# Side-chain replacements in a minibinder for a DUF4176 protein

The target is a DUF4176 domain-containing protein from Bacillota.

Target sequence: MEDFLPIGSVVLLKNANKKLMIYGRKQLQADTGRLWDYVGCLYPEGNISADYTYMFNHLDIAEVIFTGFKNEEEEKFQILLKSIVQKKPEESNG

Starting binder: SRIEELAEMMKENAKNFPEAGKAMEKLMKKYDGKSIEEIRRLFAGLDKELSKKLPEEELMALRYFFQFYITALILEKKEAEAAQ

Structure prediction before any mutation:
Amino acid sequence: MEDFLPIGSVVLLKNANKKLMIYGRKQLQADTGRLWDYVGCLYPEGNISADYTYMFNHLDIAEVIFTGFKNEEEEKFQILLKSIVQKKPEESNG
Amino acid sequence: SRIEELAEMMKENAKNFPEAGKAMEKLMKKYDGKSIEEIRRLFAGLDKELSKKLPEEELMALRYFFQFYITALILEKKEAEAAQ
Repeated sequence: MEDFLPIGSVVLLKNANKKLMIYGRKQLQADTGRLWDYVGCLYPEGNISADYTYMFNHLDIAEVIFTGFKNEEEEKFQILLKSIVQKKPEESNG
Repeated sequence: SRIEELAEMMKENAKNFPEAGKAMEKLMKKYDGKSIEEIRRLFAGLDKELSKKLPEEELMALRYFFQFYITALILEKKEAEAAQ
């Protein structure tokens, strides 16, 4: 996978009309343990409550409307982001 | 297990973020048996303390490892409650 979008990026998901702003990356969903590429809030409302928090993957994005700020700190953080992976659920004898 | 996944994640990052892994190992031992609410409070204090001692990139990694740890504890608690 190429670099992850920076926080502050504004995107539109597939089959959606509402823009989201990315404010988290590579985070676990608390109720399932699933790892997601991105956490977003409503644009332009922002992070108004946990009820409007959206987790999605890069493949769910239809359009990148704005790419957030990138500097040397972000480049270093990409190293951590790319290293965070989740094993598939273990299958019986394969 | 989710704790084993965290341990693997810390190993994969040991080259780039060695202090975060060490700090995370120590806190998991020290916080063992405590409530999730208490662990969050203790970590907030530790984060403030370590921000004076560690490079920012180590703190970034530590914060991510800690969130994975907290999520693992939440899920283990839910699974234990469902099994009753």

Every structure and binding outcome here is a computed prediction, not a laboratory measurement.

## Glu8→Ser and Lys78→Gln

In the binder's first helix, Glu8 forms a salt bridge with target Lys87. In its fourth, Lys78 grazes target Ala30 and Asp31. Is this mutant better, worse or the same as the start?

Prediction: About the same. Ser8 loses the bridge and Gln78 stays peripheral, suggesting neither charge is essential. The start remains the running best.

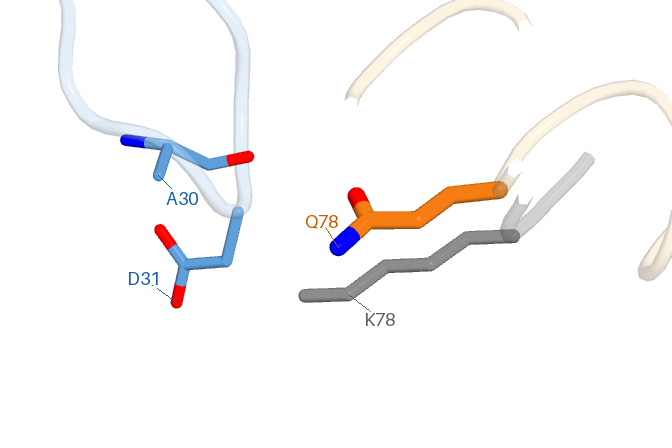
Lys78→Gln beside target Ala30 and Asp31, with the old side chain gray, the new one orange and target residues blue. Dashes in these pictures mark polar contacts in a single prediction; only those that persist from model to model count as bonds in the text.

## Glu57→Val, Ala61→Lys and Phe68→Leu

Along binder helix 4, Glu57 pairs with target Lys76, Ala61 meets target Leu80, and Phe68 covers target Leu28, Leu35 and Ile84. What's the binding outcome?

Prediction: A reduction. No reliable pose emerges, but losing a salt bridge and pushing lysine against leucine could both hurt.

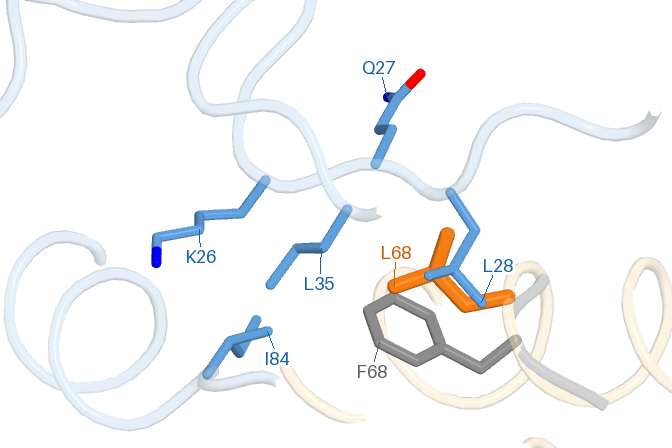
Phe68→Leu, overlaid on the earlier pose, near target Leu28, Leu35 and Ile84.

## Thr71→Asn

Binder Thr71, in helix 4, rests against target Leu28. Would you keep asparagine here or drop it?

Prediction: Drop it; modelled binding suffers. The binder's placement becomes uncertain. Asparagine is more polar and lacks threonine's methyl group, which probably suits the neighboring leucine.

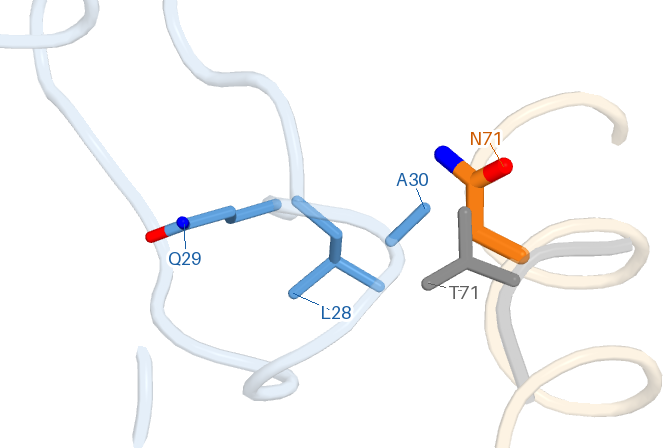
Thr71→Asn beside target Leu28, Gln29 and Ala30.

## Thr71→Val and Leu75→Phe

Binder Thr71 touches target Leu28, while Leu75, a turn along, lies against target Ala30, Asp31 and Thr32. How does this mutant compare with the running best?

Prediction: About the same, so neither replacement stays. Valine, shaped much like threonine, preserves its contact, suggesting the hydroxyl is dispensable. Phe75 shifts to target Thr32 and Gly33.

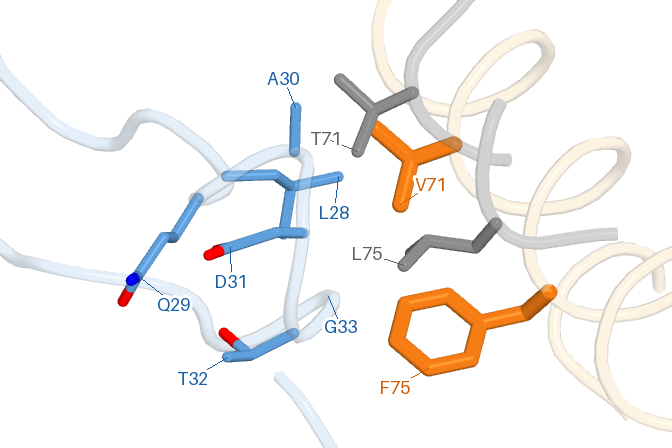
Thr71→Val and Leu75→Phe along target Leu28 through Gly33.

## Phe17→Met and Tyr64→His

Phe17, in a binder loop, touches target Leu80. Tyr64, in helix 4, hydrogen-bonds to the target's Arg25 backbone and contacts its Phe77, Leu80 and Ile84. What happens to binding?

Prediction: An improvement, and both replacements carry forward. His64 bonds to the backbone of both target Arg25 and Lys26, while Met17 has no stable contact. Binder Met9 moves from target Ile84 to Gln86. Histidine's compact ring may fit the strand better, though it is not tested alone.

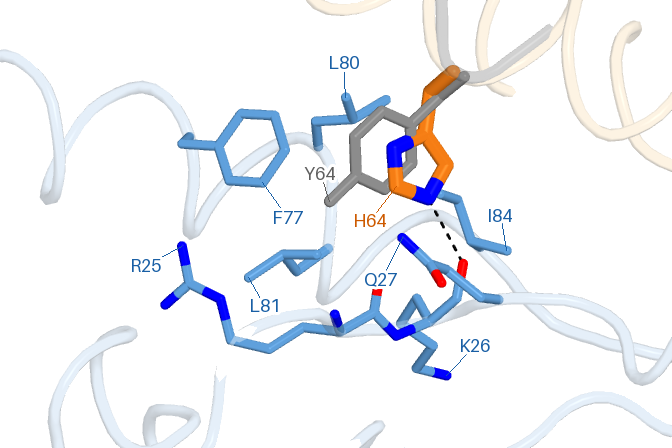
Tyr64→His among target Arg25, Lys26, Phe77, Leu80 and Ile84.

## Met9→Ala and Met60→Phe

Binder Met9, in helix 1, touches target Gln86, and Met60, in helix 4, meets target Phe77. Keep this pair or drop it?

Prediction: Drop it; expected binding suffers badly. With no dependable pose, the cause is uncertain. Alanine may leave a gap, or rigid phenylalanine may not fit where methionine bends.

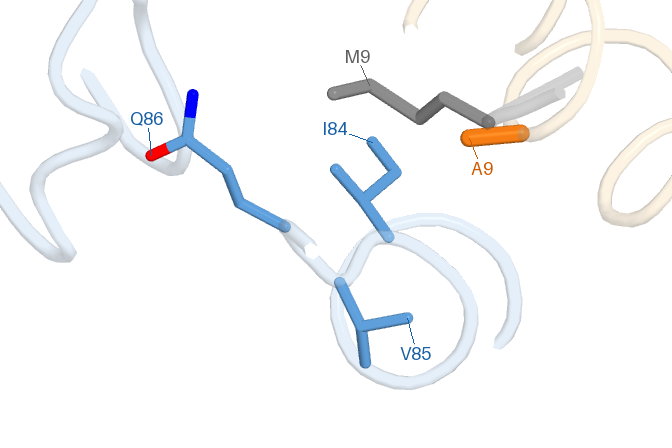
Met9→Ala, overlaid on the earlier pose, near target Ile84, Val85 and Gln86.

## Arg2→Trp, Met17→Phe and Glu76→Ala

Binder Arg2, in helix 1, brushes target Thr32. Binder Met17 and Glu76 (helix 4) have no consistent target partners. Is the mutant better, worse or the same?

Prediction: Better, making it the running best. Trp2 lies against target Gly33, the restored Phe17 covers target Ile79 and Leu80, and binder Phe65 also reaches that leucine. Added nonpolar contact plausibly helps, but the replacements' contributions cannot be separated.

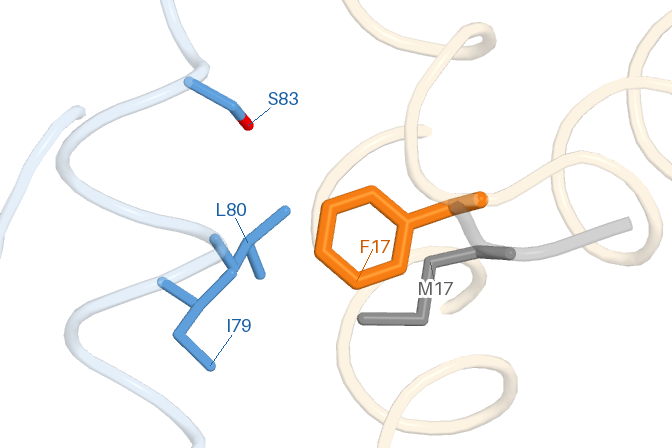
Met17→Phe beside target Ile79, Leu80 and Ser83.

## Gln67→Arg and Phe68→Leu

In helix 4, binder Gln67 makes no lasting target contact, while Phe68 meets target Leu28, Leu35 and Ile84. What's the binding outcome?

Prediction: No meaningful shift, so the running best stands. Arg67 grazes target Gln27, and Leu68 gives up target Leu35. Binder Trp2 gains contacts as binder Leu75 loses some, perhaps balancing out.

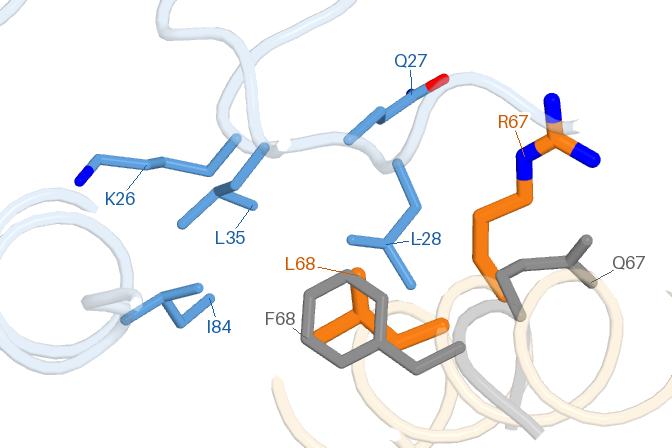
Gln67→Arg and Phe68→Leu near target Gln27, Leu28, Leu35 and Ile84.

## Glu56→Met, Ala61→Tyr and Phe68→Leu

Binder Glu56, in helix 4, pairs with target Lys76 but sits near the target's like-charged Glu73. Ala61 touches target Leu80, and Phe68 spans target Leu28, Leu35 and Ile84. Would you keep this mutant?

Prediction: Drop it; computed binding weakens. Met56 loses the salt bridge, Tyr61 stays on target Leu80, and Leu68 meets target Gln27 and Leu28. Tyrosine may be too bulky for alanine's place.

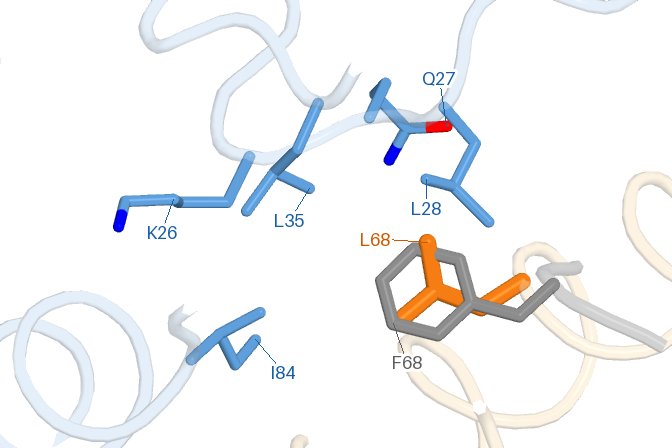
Phe68→Leu near target Gln27, Leu28, Leu35 and Ile84.

## Gln67→Arg and Thr71→Gln

Binder Gln67 lacks a regular partner, and Thr71 sits against target Leu28. Better, worse or the same as the running best?

Prediction: Far worse. Yet Arg67 hydrogen-bonds to target Gln27, and Gln71 to the backbone of target Leu28. These contacts do not explain the loss.

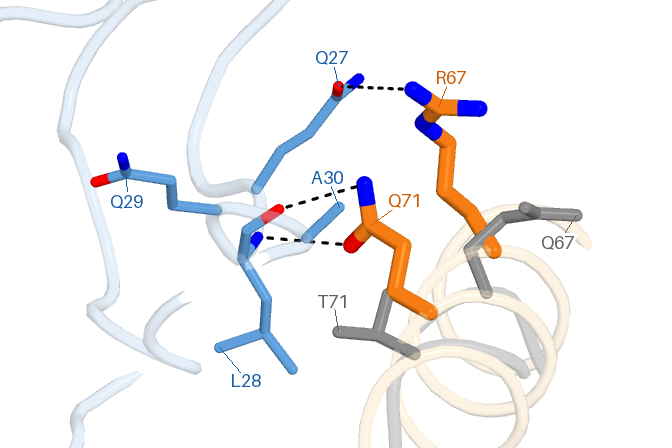
Gln67→Arg and Thr71→Gln along target Gln27 through Ala30.

## Glu58→Asp and Thr71→Gln

Binder Glu58, in helix 4, has no persistent target contact, whereas Thr71 touches target Leu28. What does this pair do to binding?

Prediction: A large reduction. Asp58 remains unengaged, and Gln71 touches target Leu28 and Ala30. Two steep losses now share Gln71, suggesting that a long polar side chain fits poorly here.

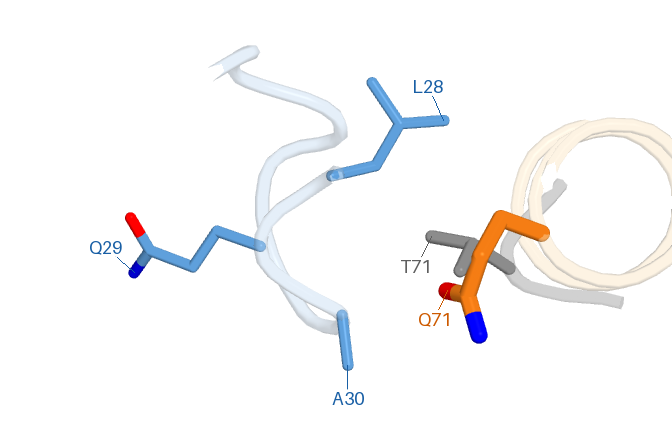
Thr71→Gln beside target Leu28, Gln29 and Ala30.

## Asn13→Ala and Gln67→Arg

Binder Asn13, in helix 1, hydrogen-bonds to the backbone of target Ile84 and Val85, while binder Gln67 has no firm contact. Keep or drop?

Prediction: Keep both; modelled binding improves. Ala13 only skims the target, and Arg67 hydrogen-bonds to target Gln27. Binder Asn16, Glu57 and His64 pick up target Ile79, Lys76 and Phe77, respectively. Small, helix-friendly alanine may let its neighbors settle, though arginine could also contribute.

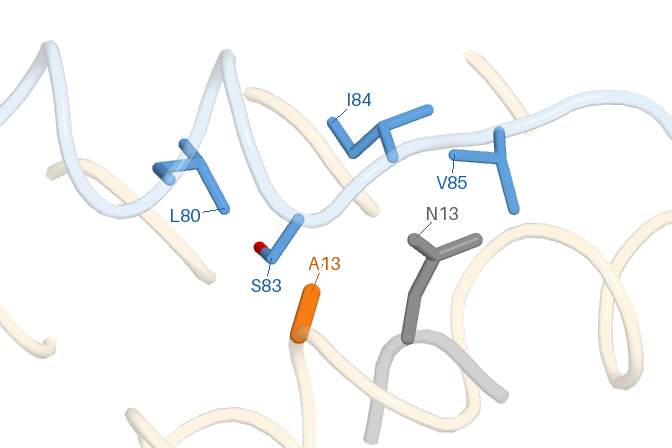
Asn13→Ala near target Leu80, Ser83, Ile84 and Val85.

## Trp2→Arg, His64→Tyr and Thr71→Arg

Binder Trp2 touches target Gly33, His64 engages target Lys26, Phe77 and Leu80, and Thr71 meets target Leu28 and Ala30. Is this mutant better, worse or the same?

Prediction: Worse. Arg2 makes only glancing contact, Tyr64 bonds to the backbone of target Arg25 instead of Lys26, and Arg71 retains threonine's partners. Reversing two adopted replacements may hurt, as may arginine's bulk at 71.

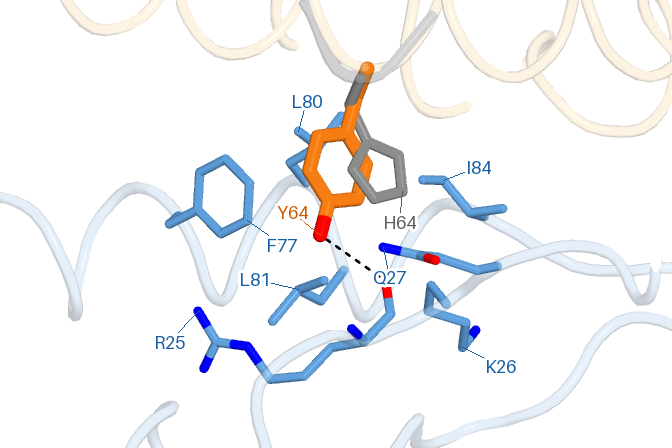
His64→Tyr among target Arg25, Lys26, Phe77 and Leu80.

## Glu8→Lys and Met60→Val

Binder Glu8 currently has no stable partner, and Met60 leans on target Phe77. What's the binding outcome?

Prediction: A reduction. The contacts are unchanged and offer no explanation. Shorter, branched valine may cover the ring less well or suit the helix poorly, and the charge reversal could also matter.

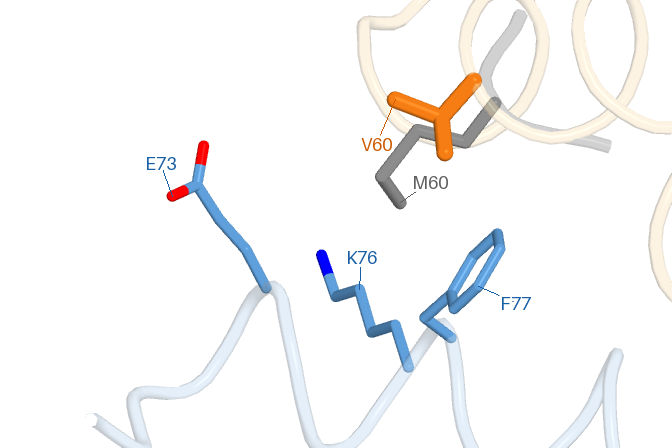
Met60→Val beside target Glu73, Lys76 and Phe77.

## Glu12→Leu, Asn16→Pro and Phe17→Trp

Around the end of helix 1, binder Glu12 touches target Ser83, Asn16 meets target Ile79, and Phe17 covers target Ile79 and Leu80. Would you keep these replacements?

Prediction: Drop them; expected binding falls sharply. The binder cannot be placed reliably. Proline may disrupt the helix, and tryptophan may crowd the loop.

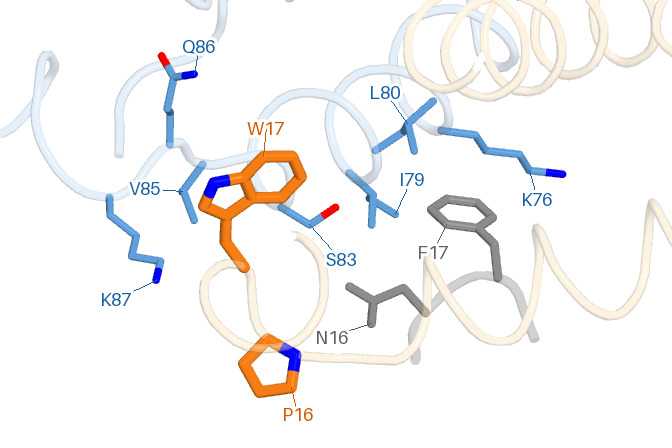
Asn16→Pro and Phe17→Trp, overlaid on the earlier pose, near target Ile79, Leu80 and Ser83.

## Phe68→Leu

Binder Phe68 now contacts target Lys26, Gln27, Leu28, Leu35 and Ile84. Is leucine better, worse or the same?

Prediction: Better, and it carries forward. Leu68 retains target Gln27, Leu28 and Ile84, although binder Arg67 loses target Gln27. Leucine may fit this nonpolar patch more comfortably. Earlier mutants containing it fare no better or do worse, so its benefit probably depends on the surrounding sequence.

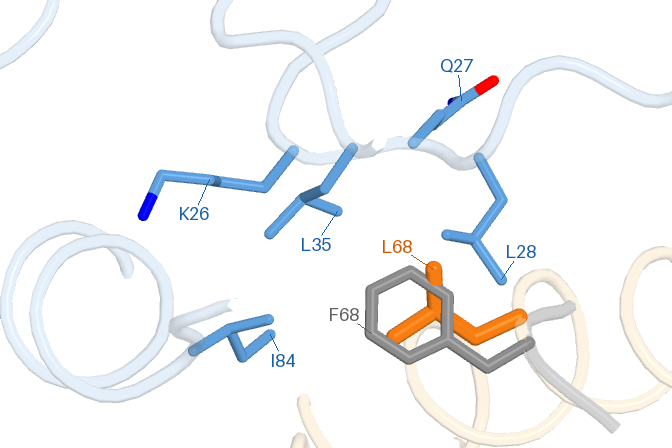
Phe68→Leu among target Lys26, Gln27, Leu28, Leu35 and Ile84.

## Glu8→Pro, Ala13→Val and Thr71→Leu

Binder Glu8 again pairs with target Lys87, Ala13 touches target Ser83, and Thr71 meets target Leu28 and Ala30. What happens to binding?

Prediction: A large reduction. Pro8 loses the salt bridge, Val13 shifts to target Leu80, and Leu71 keeps only target Leu28. Proline may distort helix 1, while the two larger side chains may crowd the interface.

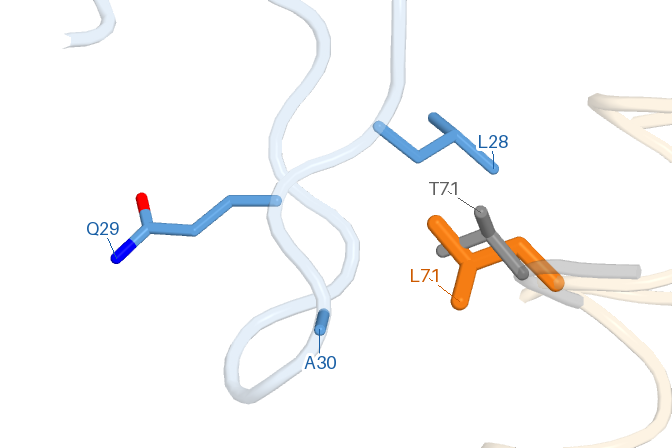
Thr71→Leu beside target Leu28, Gln29 and Ala30.

## What this target wants

The best design overall: SWIEELAEMMKEAAKNFPEAGKAMEKLMKKYDGKSIEEIRRLFAGLDKELSKKLPEEELMALRHFFRLYITALILAKKEAEAAQ

It carries Arg2→Trp, Asn13→Ala, Tyr64→His, Gln67→Arg, Phe68→Leu and Glu76→Ala. Its predicted binding is far better than the start's, with a confidently modelled interface.

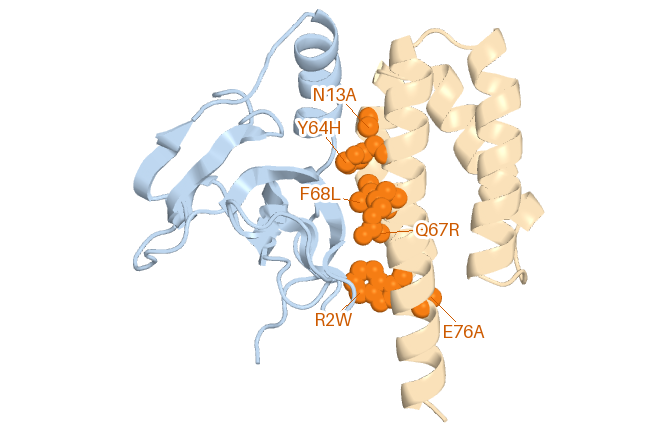
The final complex, with the target pale blue, the binder pale orange and side chains that differ from the start as orange spheres.

The predictions favor a binder whose fourth helix spans a target strand and helix. Along the strand, that means His64 bonding to the backbone of target Arg25 and Lys26, with Leu68 and a small, branched threonine or valine at 71 against target Leu28.

On the target helix, they favor nonpolar cover: binder Met60 on target Phe77, and binder Phe17, Ala61 and Phe65 around target Leu80. At the edges, binder Glu8 and Glu57 pair with target Lys87 and Lys76, though the first bridge appears dispensable. Binder Trp2 and Ala13, like His64, arrive in favored combinations, and only Leu68 shows a predicted gain alone.

The predictions disfavor asparagine at binder position 71. They also disfavor combinations that put longer side chains at 71 or 61, replace Met60, or introduce proline into helix 1.